Varying an antibody Fv against an HPt domain-containing protein

The binder covered a mostly helical surface of an HPt domain-containing protein from Oxalicibacterium. Leucines and isoleucines made one part of this surface hydrophobic, while another part presented a histidine among charged side chains.

Target sequence: MSLSTAPPDADELDTVQSLLGEEFDAIARIFLADSAKRLIALDEAEQTADRLALEKISHILCGSSASLGATLLASHCREMETDARQGRLEQAGVRLQAIRDEHRRIVARLQHMIGDA

Starting Fv: VH: EVQLVESGGGVVQPGRSLRLSCAASGFTFRIFDMHWVRQAPGKGLEWVAVIGVSPAFIYYADSVKGRFTISRDNSKSTLYLQMNNLRAEDTAVYYCARRGFLFGLHLYYNDGGLEYWGQGTLVTVSS VL: QSVLTQPPSVSAAPGQKVTISCSGSSSNIELHDVSWYQQLPGTAPKLLIYDNNKRASGIPDRFSGSKSGTSATLGITGLQTGDEADYYCGTEEDSFATRVFGGGTKLTVL

The predicted pose of the binder on its target:
């Protein structure tokens, strides 16, 4: 596994918030805006079966999610990235739905944590 | 001004251990991914390891996996590399490096390059 | 190890242009952004180019970068004797955090 071997938790957002301290709110707001754009781009790439876009956008979202502590979201993005890298697009719709569902949960969590709920 | 200062290099025998340190200043250390890169004498650059903001975000080059451990102490703004079971091929100048972009600031997570480097510390593994 | 391939050396006269190539694969250069580093003798590497074609702070516009498919190119125009250095390309490999470097190119200004 390319990430930690520890069992995945739902997320580590509280831990990352503690580590980032006063910078957390600004970084979370950047993630919220960026990830929303990435979801739109993933929808487009899936509709057009764009392997390279699926791979690149999933890679980017995986990295930003993992860094913020959105561990399950990062895992779903990693699965899409790996499939796209290998030209296996038959599961892209399923992967994208998993990404959408977890992204929605993370957005709600972050908005509550930074007071935008 | 961003500064990175490595220390802890020296001459050691094969099979021994050494711990390198990288003291960071001039930036908010705890919010940046930190890297080790090495360069054998007369050779090119070789990436060694990265540690992210989260301790779970740690990756190693295959050549050092299982022998080296990267870590950080945010309260001291210090990056570490624990090097165990050293081999002759580990002989190199070891640099710590920081990427140019603040975590999460760019609209896409990209390389951003390694913009800041220390002066390096020499590790020599020989009998 | 995954390898980015650079010519071992290049040379050109002062005032001329040189290009330095970096050849890779779909798992690195094609997928990920390329950076370029200058290493003057006895010094740490210095970032020249990031994100394929963007100059780092303080780098003059006579340095340029480009990428096509699995290859990247560093261009240096108006060569000066102070440009004699080793030049490395670098990029991610397979994951956003692991990195690879080219073997380096020694530039000689004749």

All structures and mutation effects described here were computed predictions, and none was measured. Numbering runs sequentially along each chain, with binder residues marked heavy or light.

At the start, heavy Arg30, Ile31 and Val53 covered the region of target Leu19, Leu20 and Glu23, while CDR-H3 reached target Ile27, Ile30 and Ser67. The light chain lay over target Glu55, Lys56 and His59. Each variant was compared with the parent sequence, meaning the best design up to that point.

1. Within the binder, heavy G104D with light L31Y+H32S+S95Y greatly decreased predicted affinity. In the parent, light Leu31 rested against target Glu55 and Lys56, and light His32 against target His59. Disturbing both CDR-L1 contacts may have been costly, but the variant could not be placed reliably, and no single mutation could be blamed.

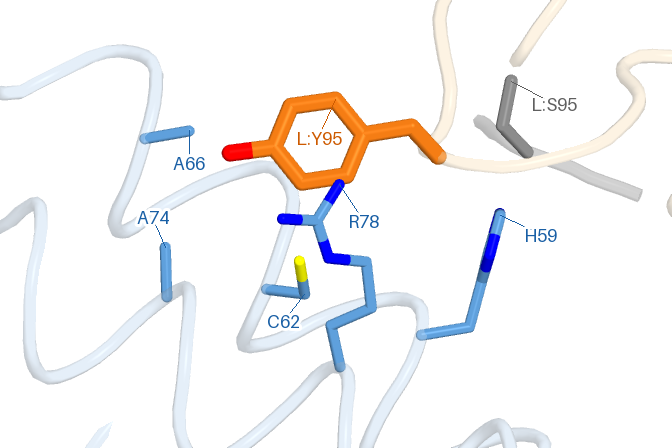
Light S95Y, with the old side chain in gray, the new one in orange, and target residues including His59, Ala66 and Arg78 in blue. The close-ups each come from a single predicted structure, whose polar contacts are dashed; the discussion ignores those that don't recur across predictions.

2. The variant combining heavy I31V+S54K+G104V with light S95G was a weaker predicted binder than the parent sequence. Of the replaced residues, only heavy Ile31 had made firm contact, with target Leu20 and Glu23. Valine may have reached them less well, although the modelled complex was too uncertain to tell.

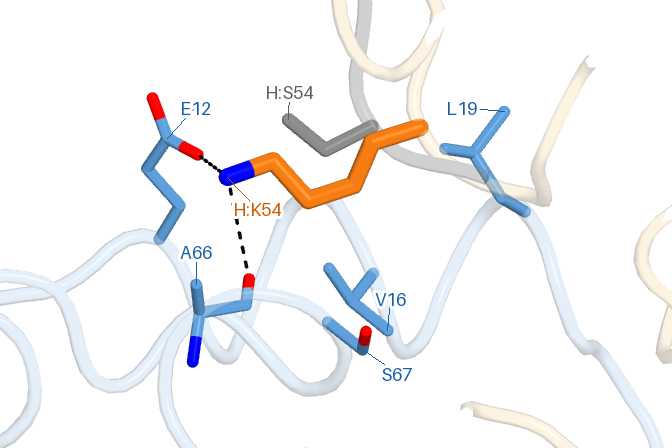
Heavy S54K beside target Glu12, Val16 and Leu19.

3. Basically, heavy S54N pushed predicted binding upward, and it was carried forward. This CDR-H2 serine had only grazed target Leu19, whereas the longer asparagine packed against target Val16, a plausible source of the gain. Heavy Thr28 and Arg30 also gained packing with target Glu23 and Leu20, respectively, while heavy Val53 lost its hold on target Leu19.

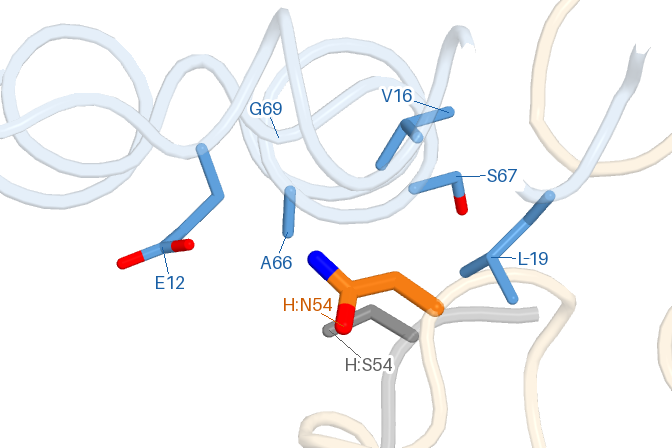
Heavy S54N among target Val16, Leu19, Ala66 and Ser67.

4. The light L31E mutation sharply decreased predicted affinity for the target. Leucine had lain against target Glu55 and Lys56, whose side chains have hydrocarbon stems beneath their charged tips. Glutamate probably suited those stems less and may have repelled target Glu55, but no dependable binding arrangement emerged.

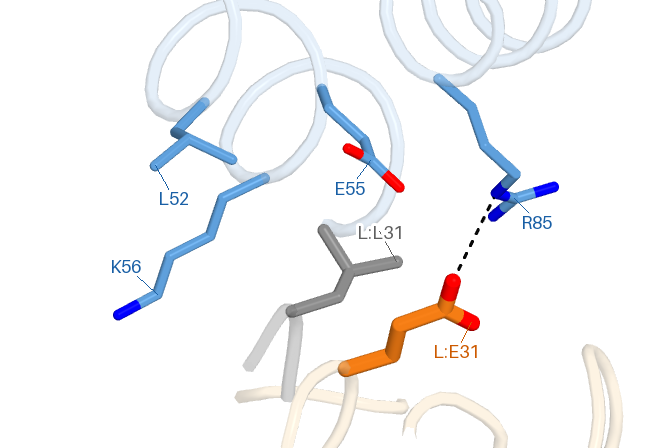
Light L31E near target Leu52, Glu55 and Lys56.

5. The heavy I31R variant was predicted to be a weaker binder than the parent sequence. Arginine formed a salt bridge from CDR-H1 to target Glu23 but gave up isoleucine's contact with target Leu20. The hydrophobic contact was apparently worth more than the charge pair, even with heavy Leu107 newly meeting target Ile30.

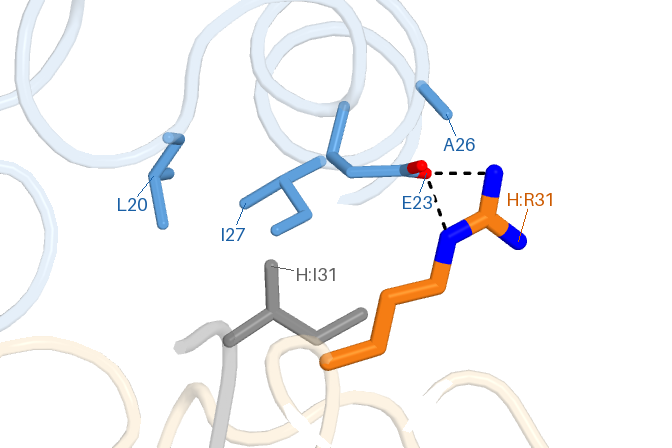
Heavy I31R beside target Leu20, Glu23 and Ile27.

6. Heavy P55A+L105I+Y108F with light S95V pushed predicted binding far downward. Heavy Leu105 had nestled against target Ile30 and Phe31, while the other positions made only glancing contact. Isoleucine's different branching or the loss of a rigid proline could have altered the loops, but the model gave no trustworthy placement to check.

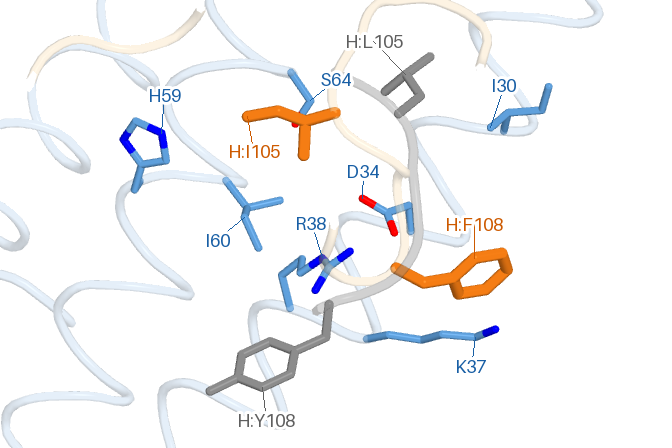
Heavy L105I+Y108F laid onto the earlier design's pose, near target Ile30, Arg38 and Ile60.

7. Within the binder, heavy Y108R with light S95D decreased predicted affinity. Both positions were peripheral before and after, with the new arginine brushing target Arg38 and the aspartate brushing target His59 and Arg78. Repulsion between the heavy-chain arginine and target Arg38 was possible, but such faint contacts explained little.

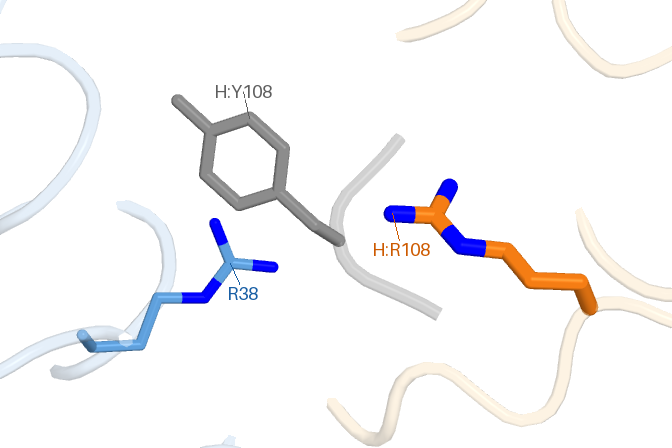
Heavy Y108R near target Arg38, with the old binder laid onto the new pose.

8. The heavy I31Y variant was a much weaker predicted binder than the parent sequence. Its position on the target was unresolved, but a bulky ring may not have fitted where isoleucine met target Leu20 and Glu23. Together with the arginine result, this suggested a preference for a compact hydrophobic residue.

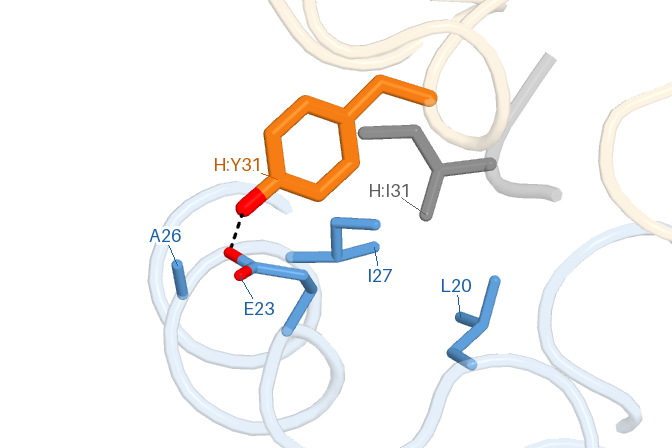
Heavy I31Y among target Leu20, Glu23, Ala26 and Ile27.

9. Basically, heavy Y108D moved predicted binding neither up nor down, and the parent was kept. This CDR-H3 tyrosine had skimmed target Arg38, Lys56 and Ile60, and aspartate made no lasting contact, so the ring seemed dispensable. Elsewhere, heavy Arg30 gained a salt bridge to target Glu22.

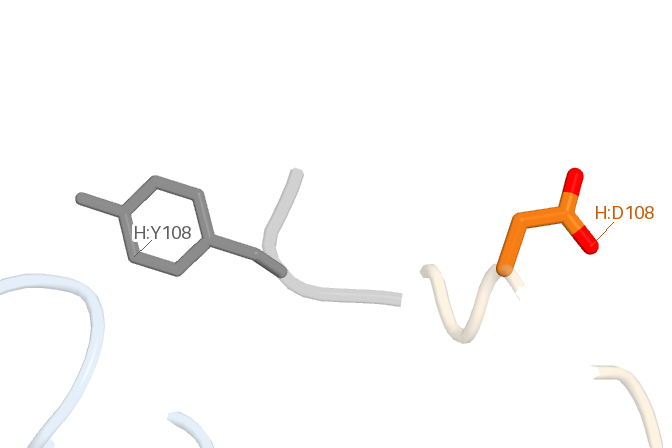
Heavy Y108D, with the old binder laid onto the new pose and no target residue close enough to draw.

10. Heavy G104H with light E30I decreased the binder's expected affinity. The histidine gained only a faint touch on target Ile30, the light-chain position lost its touch on target Leu52, and heavy Phe57 came away from target Ala66. CDR-H3 may have needed glycine's flexibility, though that glycine was never mutated alone.

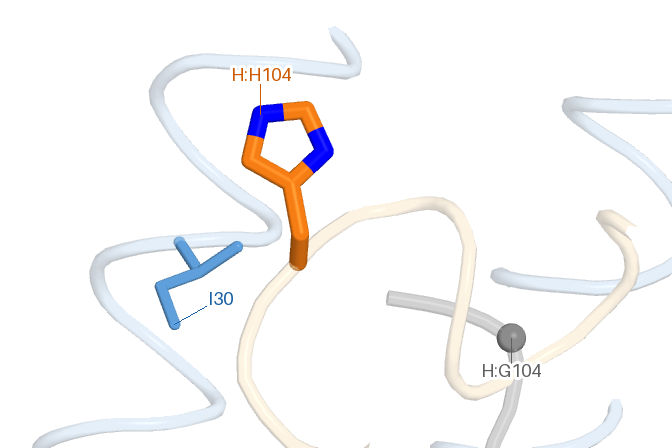
Heavy G104H near target Ile30, with the old binder laid onto the new pose.

11. The light E30P variant was modelled as a weaker binder than the parent sequence. Its marginal contact moved from target Leu52 to Lys56. Light Glu92 lost its hydrogen bond to target His59, and heavy Arg30 its packing against target Leu20, suggesting that proline's constraint on CDR-L1 spread across the interface.

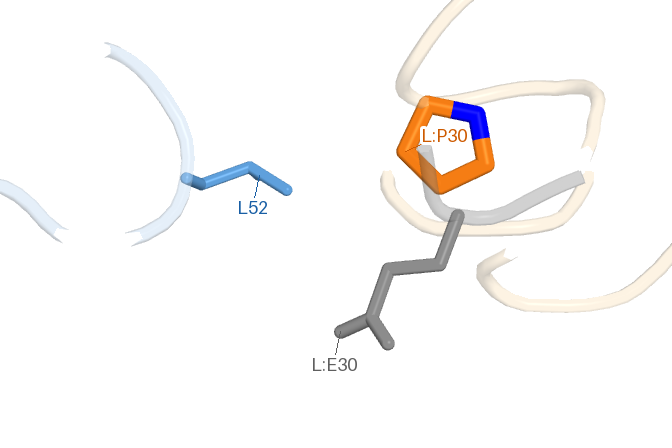
Light E30P beside target Leu52.

12. Heavy Y109A with light E92N drove predicted binding steeply downward. The tyrosine had scarcely reached target Arg38, but the CDR-L3 glutamate had hydrogen-bonded to target His59. Losing that bond, or the ring's support of CDR-H3, might explain why no convincing complex formed.

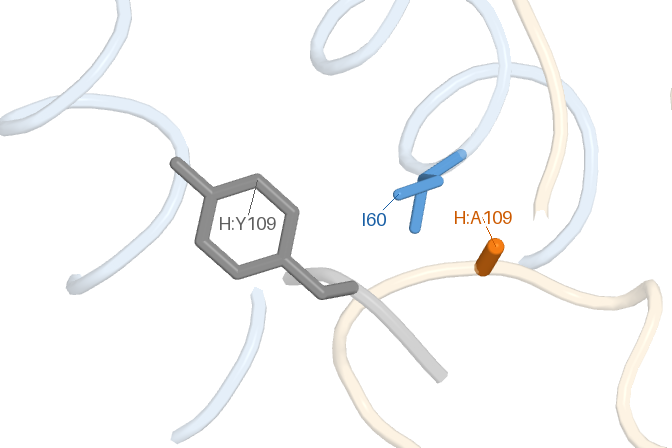
Heavy Y109A laid onto the earlier design's pose, near target Ile60.

13. Within the binder, light L31V increased predicted affinity, and it joined the parent sequence. Valine lay against target Glu55 and Lys56 just as leucine had, so the contacts alone did not explain the gain. A smaller nonpolar side chain may simply have fitted more comfortably.

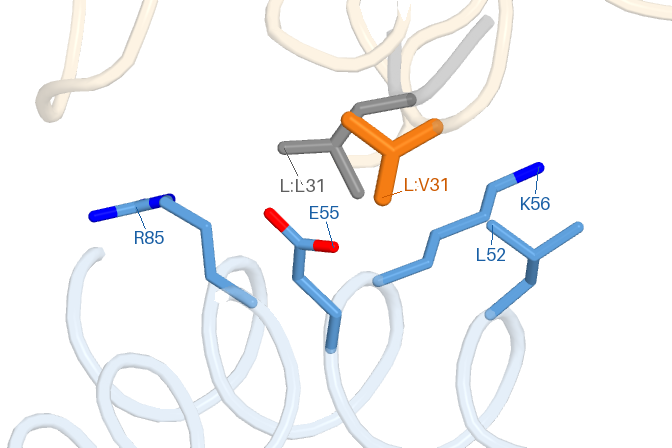
Light L31V near target Leu52, Glu55 and Lys56.

14. The heavy R30K variant was a stronger predicted binder than the parent sequence and replaced it. Lysine kept both the packing against target Leu20 and the hydrogen bond to its backbone, but dropped the salt bridge to target Glu23. Heavy Tyr108 meanwhile settled against target Ile30. Again, a charge pair with target Glu23 seemed secondary to packing.

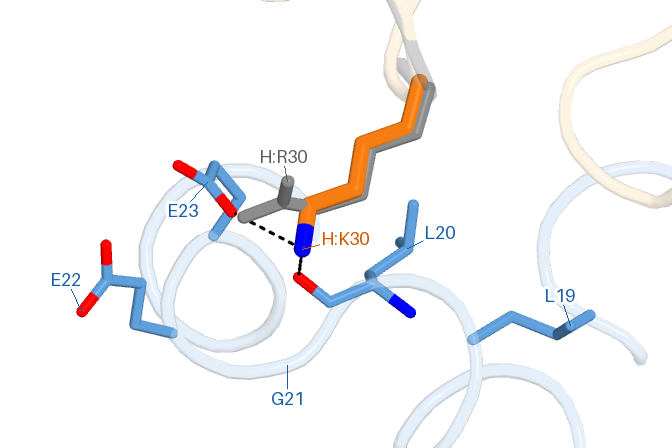
Heavy R30K beside target Leu20, Glu22 and Glu23.

15. Basically, heavy G52S with light F96P pushed predicted binding upward, and both were retained. The serine edged toward target Ser67, where glycine had made no stable contact, while proline gave up phenylalanine's contact with target Gly63. The binder shifted, and heavy Asn54, Pro55 and Phe103 lost packing with target Val16, Leu19 and Ile27, respectively. These contacts did not account for the improvement, which may have reflected loop shape.

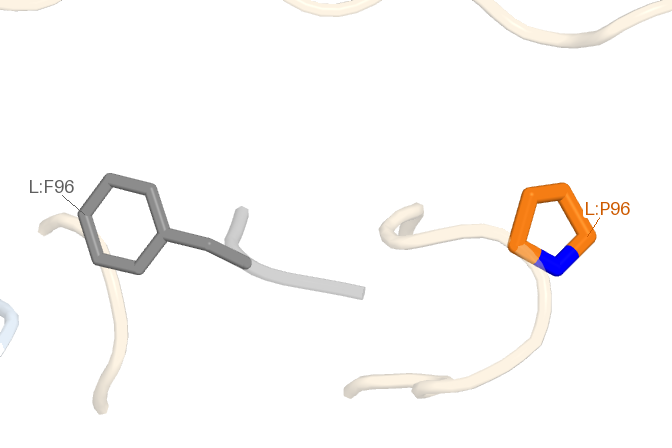
Light F96P, with the old binder laid onto the new pose and no target residue near enough to show.

16. The heavy S52L+F57E+F103M+L105V mutations greatly decreased predicted affinity. In a shifted complex, the leucine met target Ala66 and Ser67, the methionine met target Ile27 and Ser67, and the valine grazed target Ile30. Heavy Asn54 gained other contacts but lost its hydrogen bond to the backbone of target Ala66, and glutamate replaced an aromatic ring against that alanine. Those changes may have outweighed the added packing.

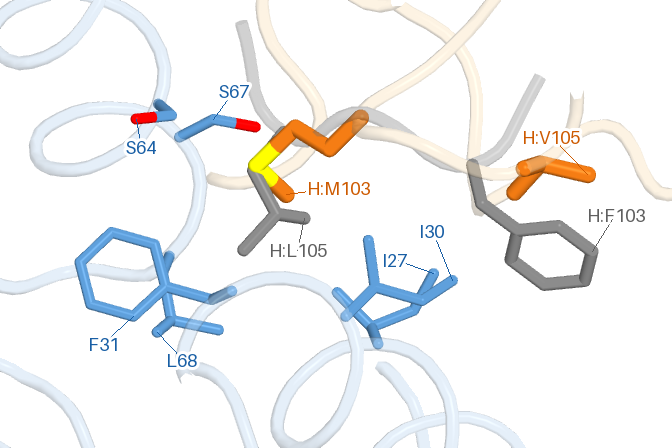
Heavy F103M+L105V among target Ile27, Ile30, Phe31 and Ser67.

17. The variant combining heavy T28S+V53I with light H32Y+D94G was a stronger predicted binder than the parent sequence and was adopted. As the binder shifted, heavy Ser28 hydrogen-bonded to target Glu23, where threonine had only packed, and heavy Ile53 reached target Ser67. Light Tyr32 kept the contact with target His59, adding packing against target Lys56 and a hydrogen bond to target Glu55. Removing light Asp94 sacrificed a salt bridge to target Arg85 but probably eased repulsion from target Glu55 and Glu81. Any of these could have contributed.

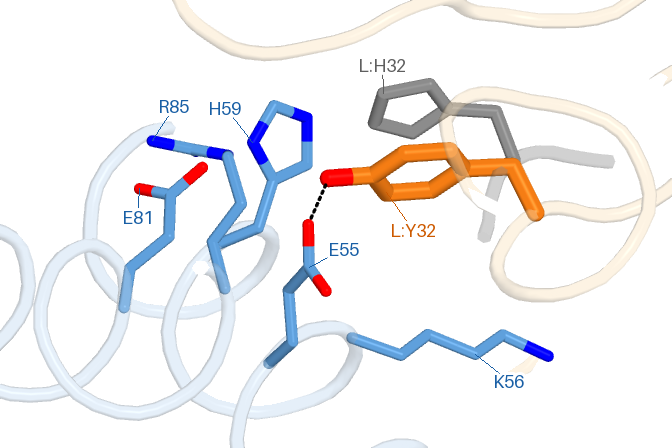
Light H32Y beside target Glu55, Lys56 and His59.

This last variant was the best overall, with predicted binding far better than at the start. It carried heavy T28S+R30K+G52S+V53I+S54N and light L31V+H32Y+D94G+F96P.

Final Fv: VH: EVQLVESGGGVVQPGRSLRLSCAASGFSFKIFDMHWVRQAPGKGLEWVAVISINPAFIYYADSVKGRFTISRDNSKSTLYLQMNNLRAEDTAVYYCARRGFLFGLHLYYNDGGLEYWGQGTLVTVSS VL: QSVLTQPPSVSAAPGQKVTISCSGSSSNIEVYDVSWYQQLPGTAPKLLIYDNNKRASGIPDRFSGSKSGTSATLGITGLQTGDEADYYCGTEEGSPATRVFGGGTKLTVL

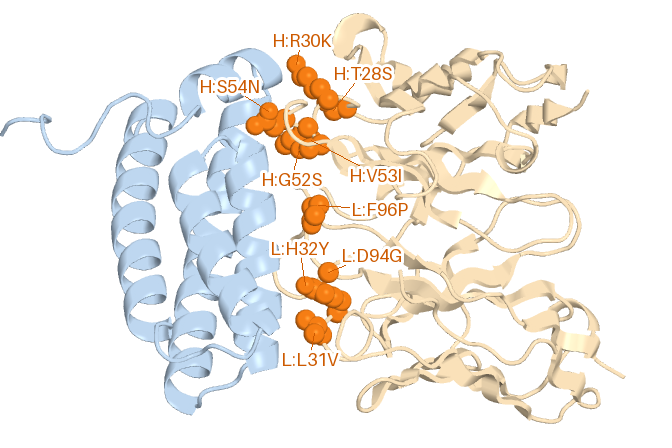
The whole final complex, with the target in pale blue, the binder in pale orange and side chains that differ from the start as orange spheres.

On the heavy chain, the predictions favored lysine at 30 and isoleucine at 31 over target Leu20, Glu23 and Ile27, and asparagine at 54 between target Val16 and Ala66. The best design supported these with hydrogen-bonding serines at heavy 28 and 52, and hydrophobic residues at heavy 53, 57, 102 and 103 against target Ile27, Phe31, Ala66 and Ser67.

On the light chain, they favored a small hydrophobic residue at 31 against target Glu55 and Lys56, accompanied by tyrosine at 32 and glutamate at 92 around target His59. Acidic residues at light 30 and 33 paired with target Arg51 and Lys56.

The predictions argued against large side chains at heavy 31, glutamate at light 31 and proline at light 30, and less certainly against replacing heavy Gly104. Overall, they favored close fit and hydrogen bonds over salt bridges gained at the expense of packing.